# Tuning a nanobody's loops against a phage tail protein

The target, a phage tail protein from Oxalobacteraceae (possibly just one domain of it): MTQKYKVKVSNTVLVPVQGTLADSDGQAQPFKIVLVCERLAAKQLRTAFNTLNVVDIPQFLTPLIKGWREQDLVLEQDGTPAEFCSEALEALFNIAGIPQLVFNTYNAESAAKAKN

The starting binder, a nanobody of 126 residues: EVQLLESGGGLVQAGDSLRLSCAASGRTSSLKTMGWFRQAPGKEREFVAAIFLKYELTYYADSVKGRFTISRDNAKNTVYLQMNSLKPEDTAIYYCAASTKVIAIAELTPENFDYWGQGTQVTVSS

This is the structural model for those sequences.
């Protein structure tokens, strides 16, 4: 069925996530990630938020990812940030807590915000 | 392992609709992504549509968005490609593909799919 109306929203959602992770010495190290994601329809997003098991978050997020503009957690062996690819994204999402932070930020950035 | 069998191809006129089917058999419980690619004569195989099976998230190439719909029959391990408003440039061999991995949108390329069907011809005349 052809859509009767167009909706004034971007099909891209920027997901900026910052925080810290403890290194091998227990010292907090800052990180920054800006993921570029596909926008889901509100019905799909609402269903995922209400039913998604925490262990499934990486599998849910991965197909939404178009790339990243910044990230400094996954590095090449020479210490430079890895370029976006499937293996690098898998490594990123295998860091405890990162998938949950990305999911929460994705939801916040995808939603229309009311002023009250 | 996993075997994929396409059906539903044929010769149609511009503006017509056609539905392709891809039946998966074998160790299908390991599959996480299924999709469709197409290859016109003399061209590289190009992405058409994908479905991520667990949450049935779908993604489409820009050239088919709004005209094609990928869907799944949960009872039959079958994925469909409903092709509406067909154009002569949609003429190609259509291949079903499957992967045991969840694949990022930017990585929906032939090298990331583990299993392939033999293809079904779709020809759209003007």
């Amino acid at each position: 069925m052809t859509q009767k109306y167009k909706v004034k929203v971007s099909n891209t959602v920027l997901v900026p996530v910052q925080g810290t992770l403890a290194d091998s010495d227990g010292q907090a190290q800052p990180f920054k990630i800006v993921l570029v994601c596909e926008r889901l329809a509100a019905k799909q997003l609402r269903t995922a938020f209400n039913t998604l098991n925490v262990v499934d978050i990486p599998q849910f997020l991965t197909p939404l990812i178009k790339g990243w503009r910044e990230q400094d957690l996954v590095l090449e062996q020479d210490g430079t940030p890895a370029e976006f690819c499937s293996e690098a994204l898998e490594a990123l999402f295998n860091i405890a807590g990162i998938p949950q932070l990305v999911f929460n930020t994705y939801n916040a950035e995808s939603a229309a915000k009311a002023k009250n | 392992e996993v075997q994929l069998l396409e059906s539903g191809g044929g010769l149609v006129q511009a503006g017509d609709s056609l539905r392709l089917s891809c039946a998966a058999s074998g160790r299908t419980s390991s599959l996480k992504t299924m999709g469709w690619f197409r290859q016109a004569p003399g061209k590289e195989r190009e992405f058409v549509a994908a479905i991520f099976l667990k949450y049935e998230l779908t993604y489409y190439a820009d050239s088919v968005k709004g005209r094609f719909t990928i869907s799944r029959d949960n009872a039959k391990n079958t994925v469909y490609l409903q092709m509406n408003s067909l154009k002569p440039e949609d003429t190609a061999i259509y291949y079903c593909a499957a992967s045991t991995k969840v694949i990022a949108i930017a990585e929906l390329t032939p090298e990331n799919f583990d299993y392939w069907g033999q293809g079904t011809q779709v020809t759209v005349s003007s």

The site centered on a helical stretch of the target that included D56, Q59, F60, T62, P63 and L64. Around it lay E38, L40, L52, I65, K66 and the segment F84, C85 and S86. Residues are numbered sequentially along each chain, not by an antibody scheme.

All structures and binding effects here were computed, not measured, and may be mistaken. Each mutant was made from the best design so far and compared with it. Every replacement was in the binder, which at the outset had no reliably modelled position on the target.

## The CDR2 and CDR3 loops

Y59R/I103N reduced predicted binding. It exchanged a CDR2 aromatic ring for a positive charge and a hydrophobic CDR3 side chain for an amide. Neither the mutant nor its parent docked convincingly, so no contact could explain the drop.

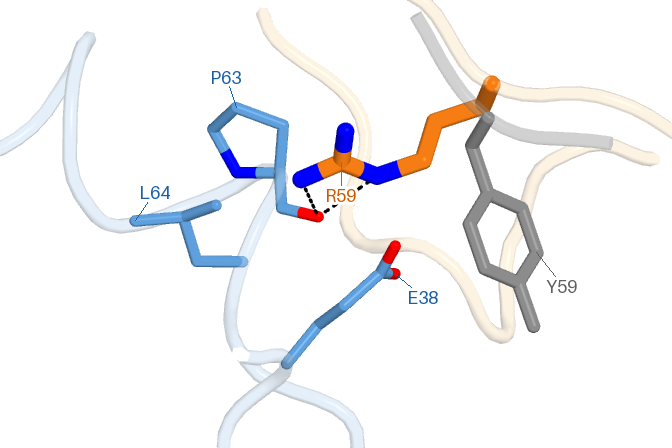
Y59R near target E38, P63 and L64, with the old side chain gray, the new one orange and target residues blue, as in all the close-ups. Each close-up shows one of several predicted models, with close polar atoms joined by dashes; a bond that most other predictions lack is treated as absent in the text.

Y55R/Y59R, which turned two CDR2 tyrosines into arginines, also ranked lower. Its placement remained uncertain. The shared Y59R was a possible cause of both setbacks, but it was never tested alone.

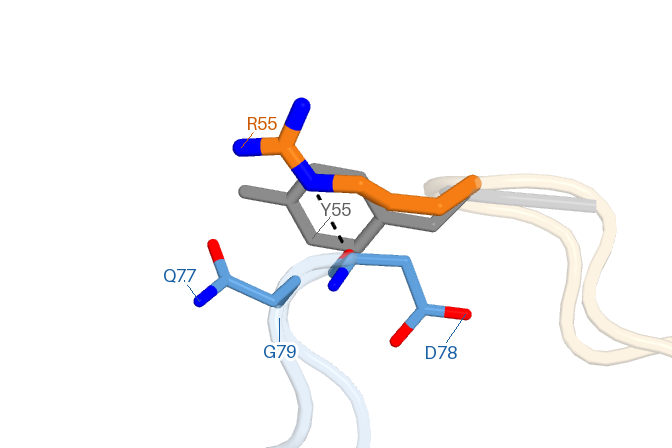
Y55R near target Q77, D78 and G79, with the old binder laid onto the new pose.

With Y59G/I105V, predicted binding was essentially unchanged. Removing a CDR2 ring and shortening a CDR3 side chain still gave no dependable pose, so the result said little about either position.

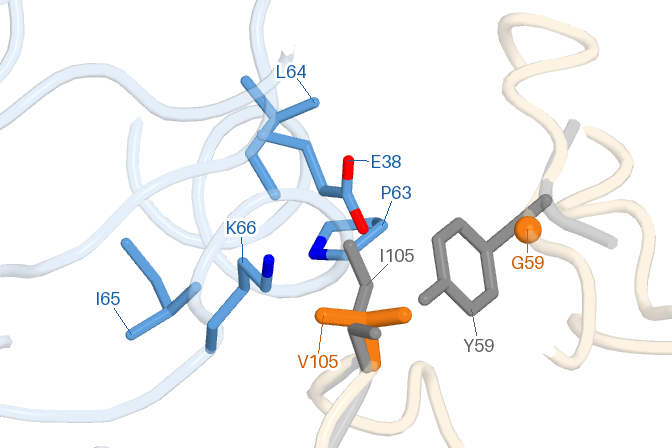
Y59G and I105V with target E38, P63, L64, I65 and K66.

E56N/E107H likewise left predicted affinity about where it was. It removed a negative charge from each loop without settling the binder onto a site, and the starting sequence remained the best design so far.

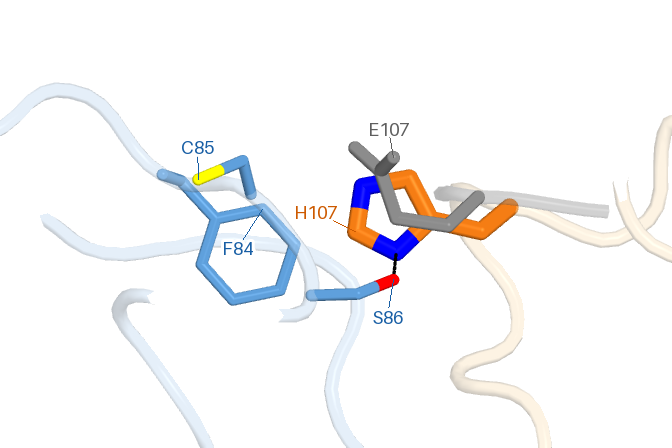
E107H beside target F84, C85 and S86.

Predicted affinity rose with Y55F/A104V, and a credible pose appeared. In CDR2, F55 lay against target L52, D56 and F60. In CDR3, V104 rested on target F84 and S86 and made a backbone hydrogen bond to S86.

Losing tyrosine's hydroxyl may have made the ring easier to bury beside leucine and phenylalanine, while valine offered more nonpolar surface than alanine. Their separate contributions were unknown, and both were carried forward.

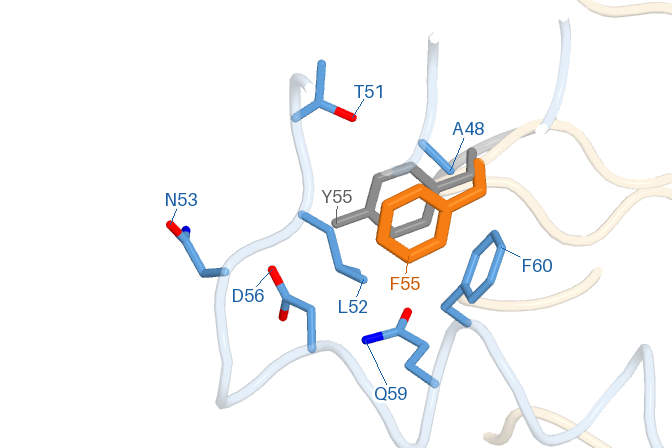
Y55F among target A48, T51, L52, N53, D56, Q59 and F60.

## CDR3 along target K66 and F84

A106P greatly improved predicted binding. The CDR3 alanine had made no consistent contact, whereas proline sat against target K66 and F84. Its neighbor I105 gained packing on target L64 and a backbone-to-backbone hydrogen bond with target I65. Binder Y59 also reached target E38, although V104 lost its bond to S86.

Proline's ring restricts the backbone, so it plausibly held the loop in a shape that presented I105 to the target. The replacement was kept.

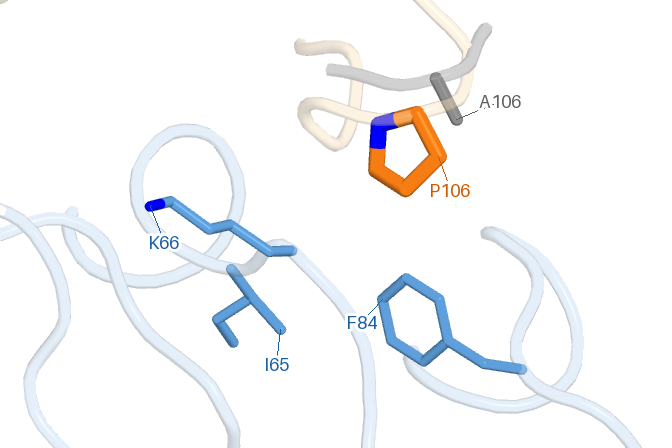
A106P beside target I65, K66 and F84.

## The target's L64 region and the base of CDR3

L57I/E107D ranked far lower. In CDR2, L57 had touched target L40, F60 and L64; isoleucine, which branches closer to the backbone, lost L40 and met P63 instead. In CDR3, the shorter D107 kept glutamate's hydrogen bonding to target S86, but its packing moved from S86 to C85.

Binder V104 gained contact with target C85 and L89 and recovered its bond to S86. Meanwhile, I105 lost its packing on L64 and I65 and its backbone bond to I65. That seems to have been a poor trade, though neither replacement could be blamed individually.

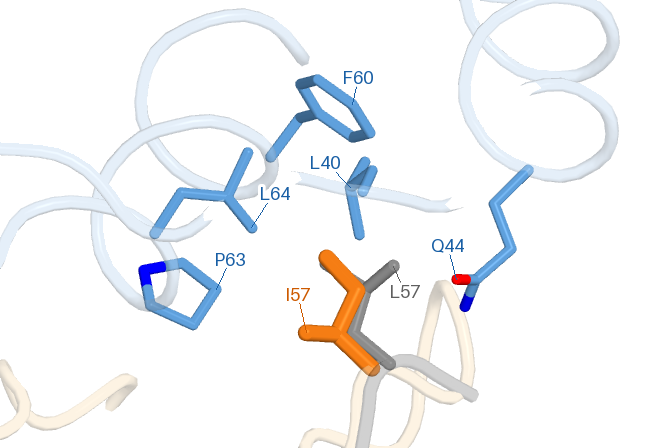
L57I among target L40, Q44, F60, P63 and L64.

S99L, near the base of CDR3, was expected to help and joined the best design so far. Neither serine nor leucine made steady contact with the target, but V104 regained its backbone hydrogen bond to target S86, this time without displacing I105. Leucine may have supported the loop from within the binder, although the contacts did not establish how.

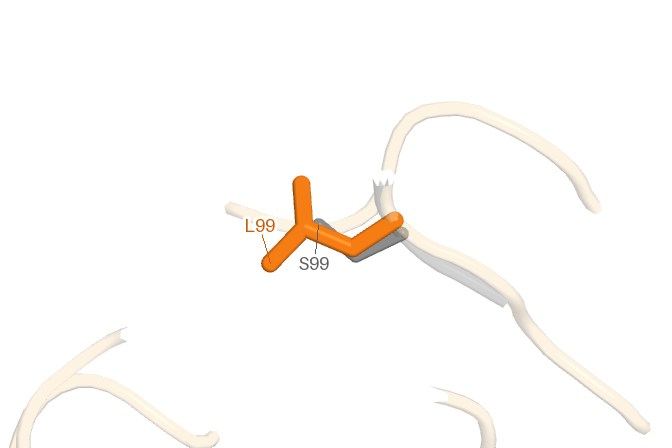
S99L, with no target residue close enough to be drawn.

## The target's T62 to K66 stretch and F84 patch

Predicted affinity fell sharply with V102F/I105Q, both in CDR3. V102 had fitted against target T62 and P63, while the bulkier phenylalanine met Q59 and T62. I105 had lain along target P63, L64, I65 and K66. Glutamine gave up that packing and the backbone bond to I65, making a hydrogen bond to the P63 backbone instead.

A polar amide was probably a poor substitute on this largely nonpolar stretch, but the new ring at 102 could also have disturbed the loop.

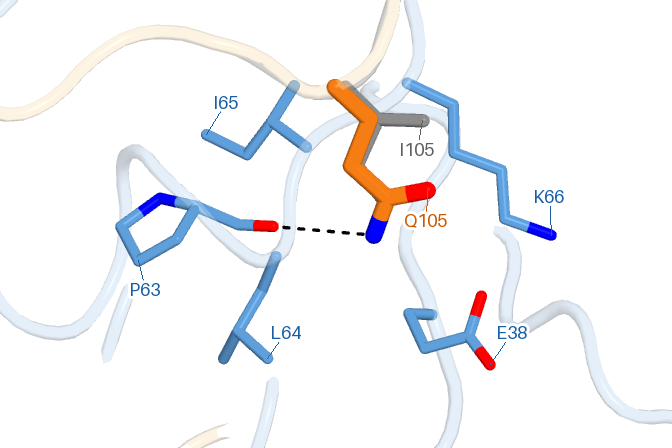
I105Q alongside target E38, P63, L64, I65 and K66.

L57V/V104S was expected to hurt considerably. V57 retained only target F60, losing L40 and L64. S104 retained only target F84, losing its packing on C85 and S86 and the backbone bond to S86. Both side chains had become smaller, and the lost nonpolar coverage was a likely explanation, whichever mattered more.

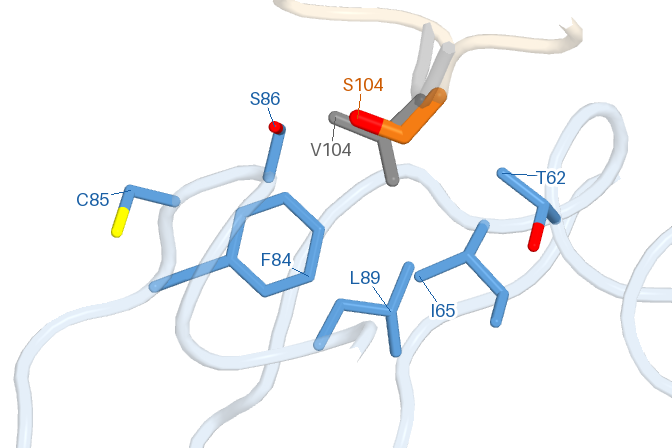
V104S among target T62, I65, F84, C85, S86 and L89.

P106M lowered predicted affinity. Methionine still touched target F84 but no longer K66. Binder I103 gained contact with target S86, yet Y59 left target E38, and I105 lost both L64 and its backbone bond to I65. This undid much of what had arrived with proline, consistent with a flexible residue failing to hold the loop's shape.

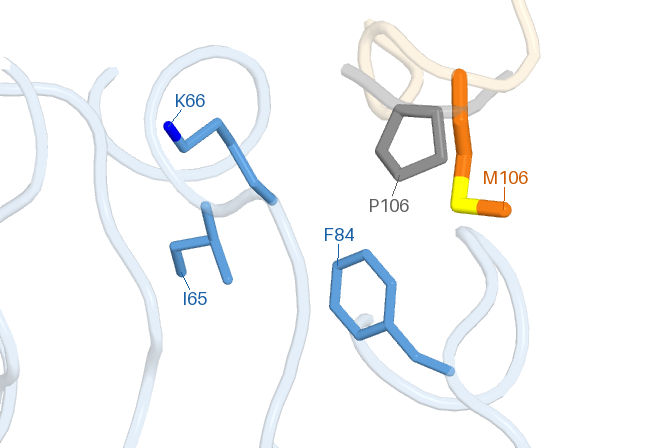
P106M next to target I65, K66 and F84.

F52I/V104Y caused a steep fall in predicted binding. In the parent, F52 of CDR2 had rested on target P63, and V104 on target F84, C85 and S86. The mutant could no longer be placed reliably. Tyrosine may have been too large for valine's space, or the ring at 52 may have been needed, since aromatic rings pack well against proline.

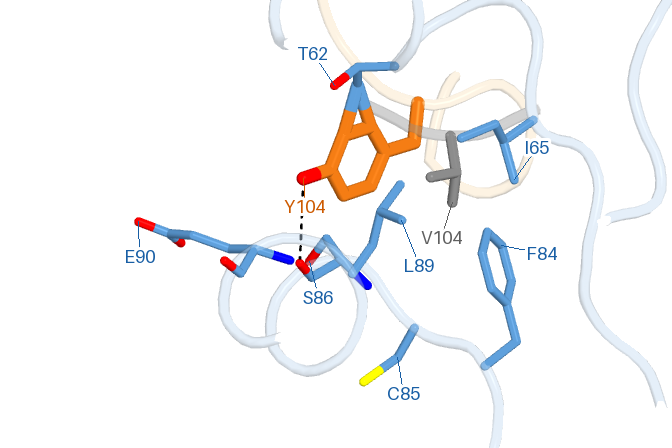
V104Y among target T62, I65, F84, C85, S86, L89 and E90.

On its own, V104N ranked much lower. Asparagine kept target F84 and hydrogen-bonded to the backbone of target T62 and I65, but lost valine's contacts with C85 and S86. Binder L57 and I105 both left target L64, and I105 gave up its backbone bond to I65 while gaining contact with E38.

The new hydrogen bonds apparently did not repay the disrupted packing. Since asparagine is close to valine in size, this suggested that shape and nonpolar character mattered here, in keeping with the serine and tyrosine mutants.

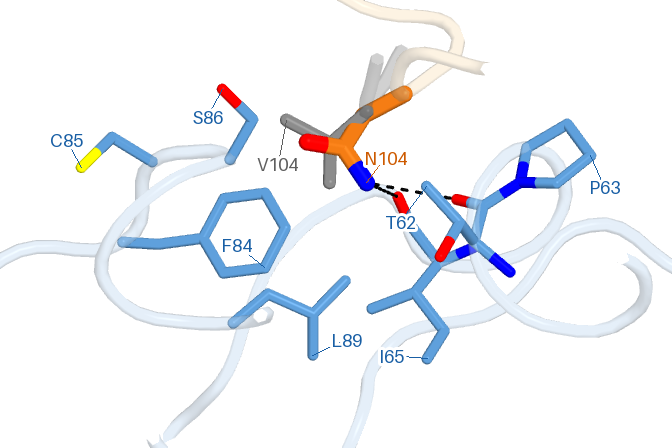
V104N among target T62, P63, I65, F84, C85, S86 and L89.

Predicted binding was reduced by P106L. Like methionine, leucine kept target F84 and lost K66, while binder I103 picked up target S86. I105 lost its packing on target L64 and I65 along with the backbone bond. Hydrophobicity alone therefore seemed insufficient at 106, strengthening the case for proline's geometry.

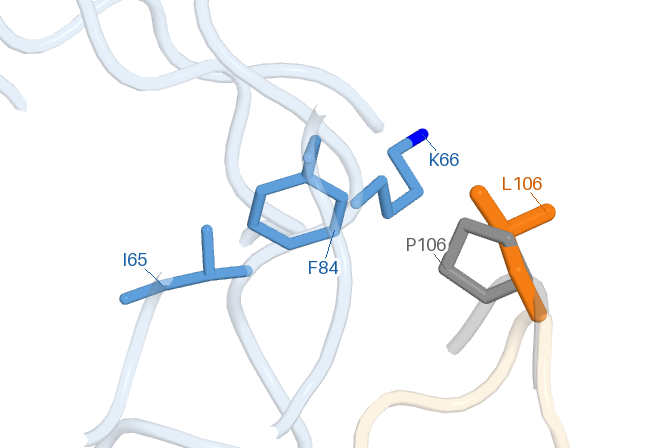
P106L next to target I65, K66 and F84.

## CDR1 and the loops around target Q59 and P63

The CDR1 replacement K32E was expected to hurt badly. Lysine had only grazed target Q59, yet the mutant had no trustworthy pose, and so light a contact did not explain the loss. Reversing the charge might have repelled the acidic target D56 or unsettled the binder's own loops.

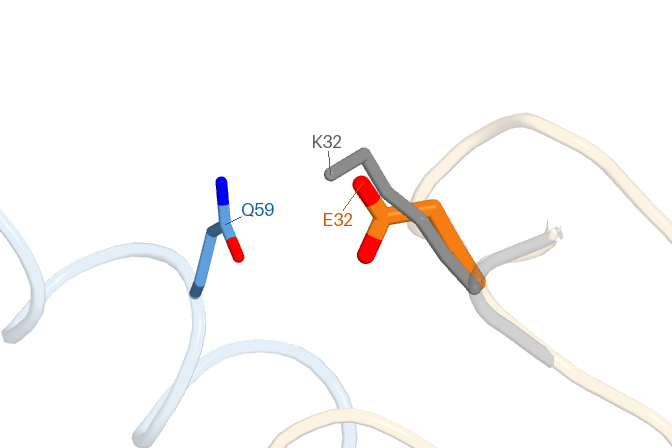
K32E near target Q59, with the mutant laid onto the earlier design's pose.

F52I/I105V ranked far below the best design so far and also lacked a dependable pose. It removed the ring that had rested on target P63 and shortened the side chain spanning target P63 to K66. F52I had now appeared in two mutants that lost their pose, which cast suspicion on it without isolating it. I105V had been part of a neutral pair earlier, but in a binder with no settled interface to lose.

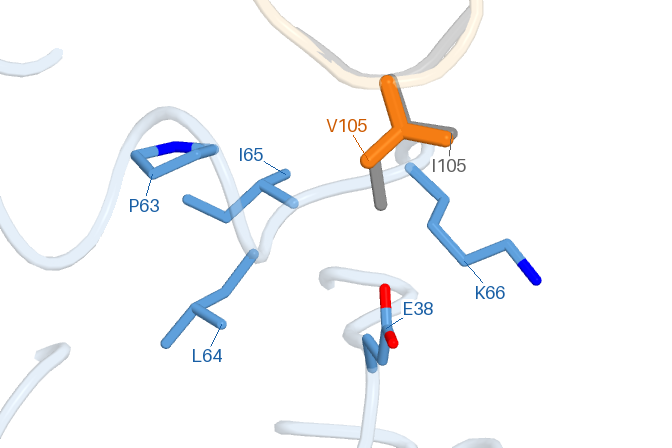
I105V alongside target E38, P63, L64, I65 and K66.

## What this target wants from a binder

The best design overall carried Y55F/S99L/A104V/A106P. It had a confidently modelled interface and far better predicted binding than the start.

Its sequence: EVQLLESGGGLVQAGDSLRLSCAASGRTSSLKTMGWFRQAPGKEREFVAAIFLKFELTYYADSVKGRFTISRDNAKNTVYLQMNSLKPEDTAIYYCAALTKVIVIPELTPENFDYWGQGTQVTVSS

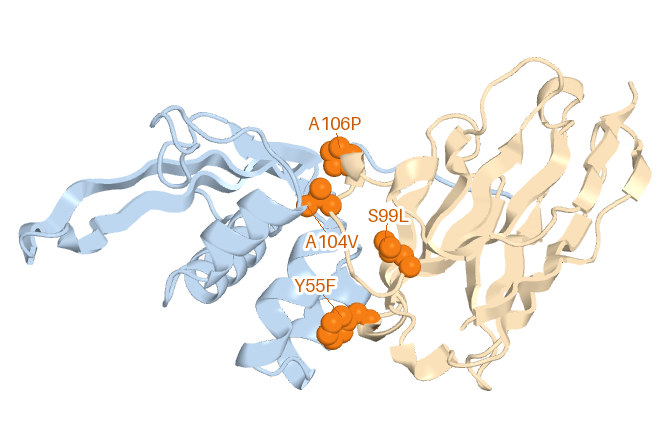
The whole final complex, with the target pale blue, the binder pale orange and the side chains that differ from the start as orange spheres.

The predictions favored a mostly nonpolar CDR3 with a well-defined backbone. The clearest preferences were for a compact hydrophobic valine at 104, against target F84 to S86, and proline at 106, against target K66 and F84. Between them, I105 covered target P63 to K66 and bonded to the I65 backbone. V102 on target T62 and P63 and the hydrogen bonds from E107 to target S86 completed the loop's contacts, while leucine at 99 appeared to help indirectly.

In CDR2, the favored design placed aromatic F52 on target P63, aromatic F55 on target L52, D56, Q59 and F60, and L57 across target L40, F60 and L64. These preferences were less certain, because the positions were only changed in pairs. Binder Y59 packed on target E38, and salt bridges joined binder K54 to target D56 and framework K65 to target E38, though neither lysine was varied.

The predictions argued against an amide at 104, a flexible hydrophobic residue at 106 and an acid at 32. More tentatively, they disfavored serine or tyrosine at 104, a polar residue at 105, extra bulk at 102, beta-branched residues at 57 and losing the ring at 52. New hydrogen bonds did not rescue predicted binding when the surrounding packing was lost.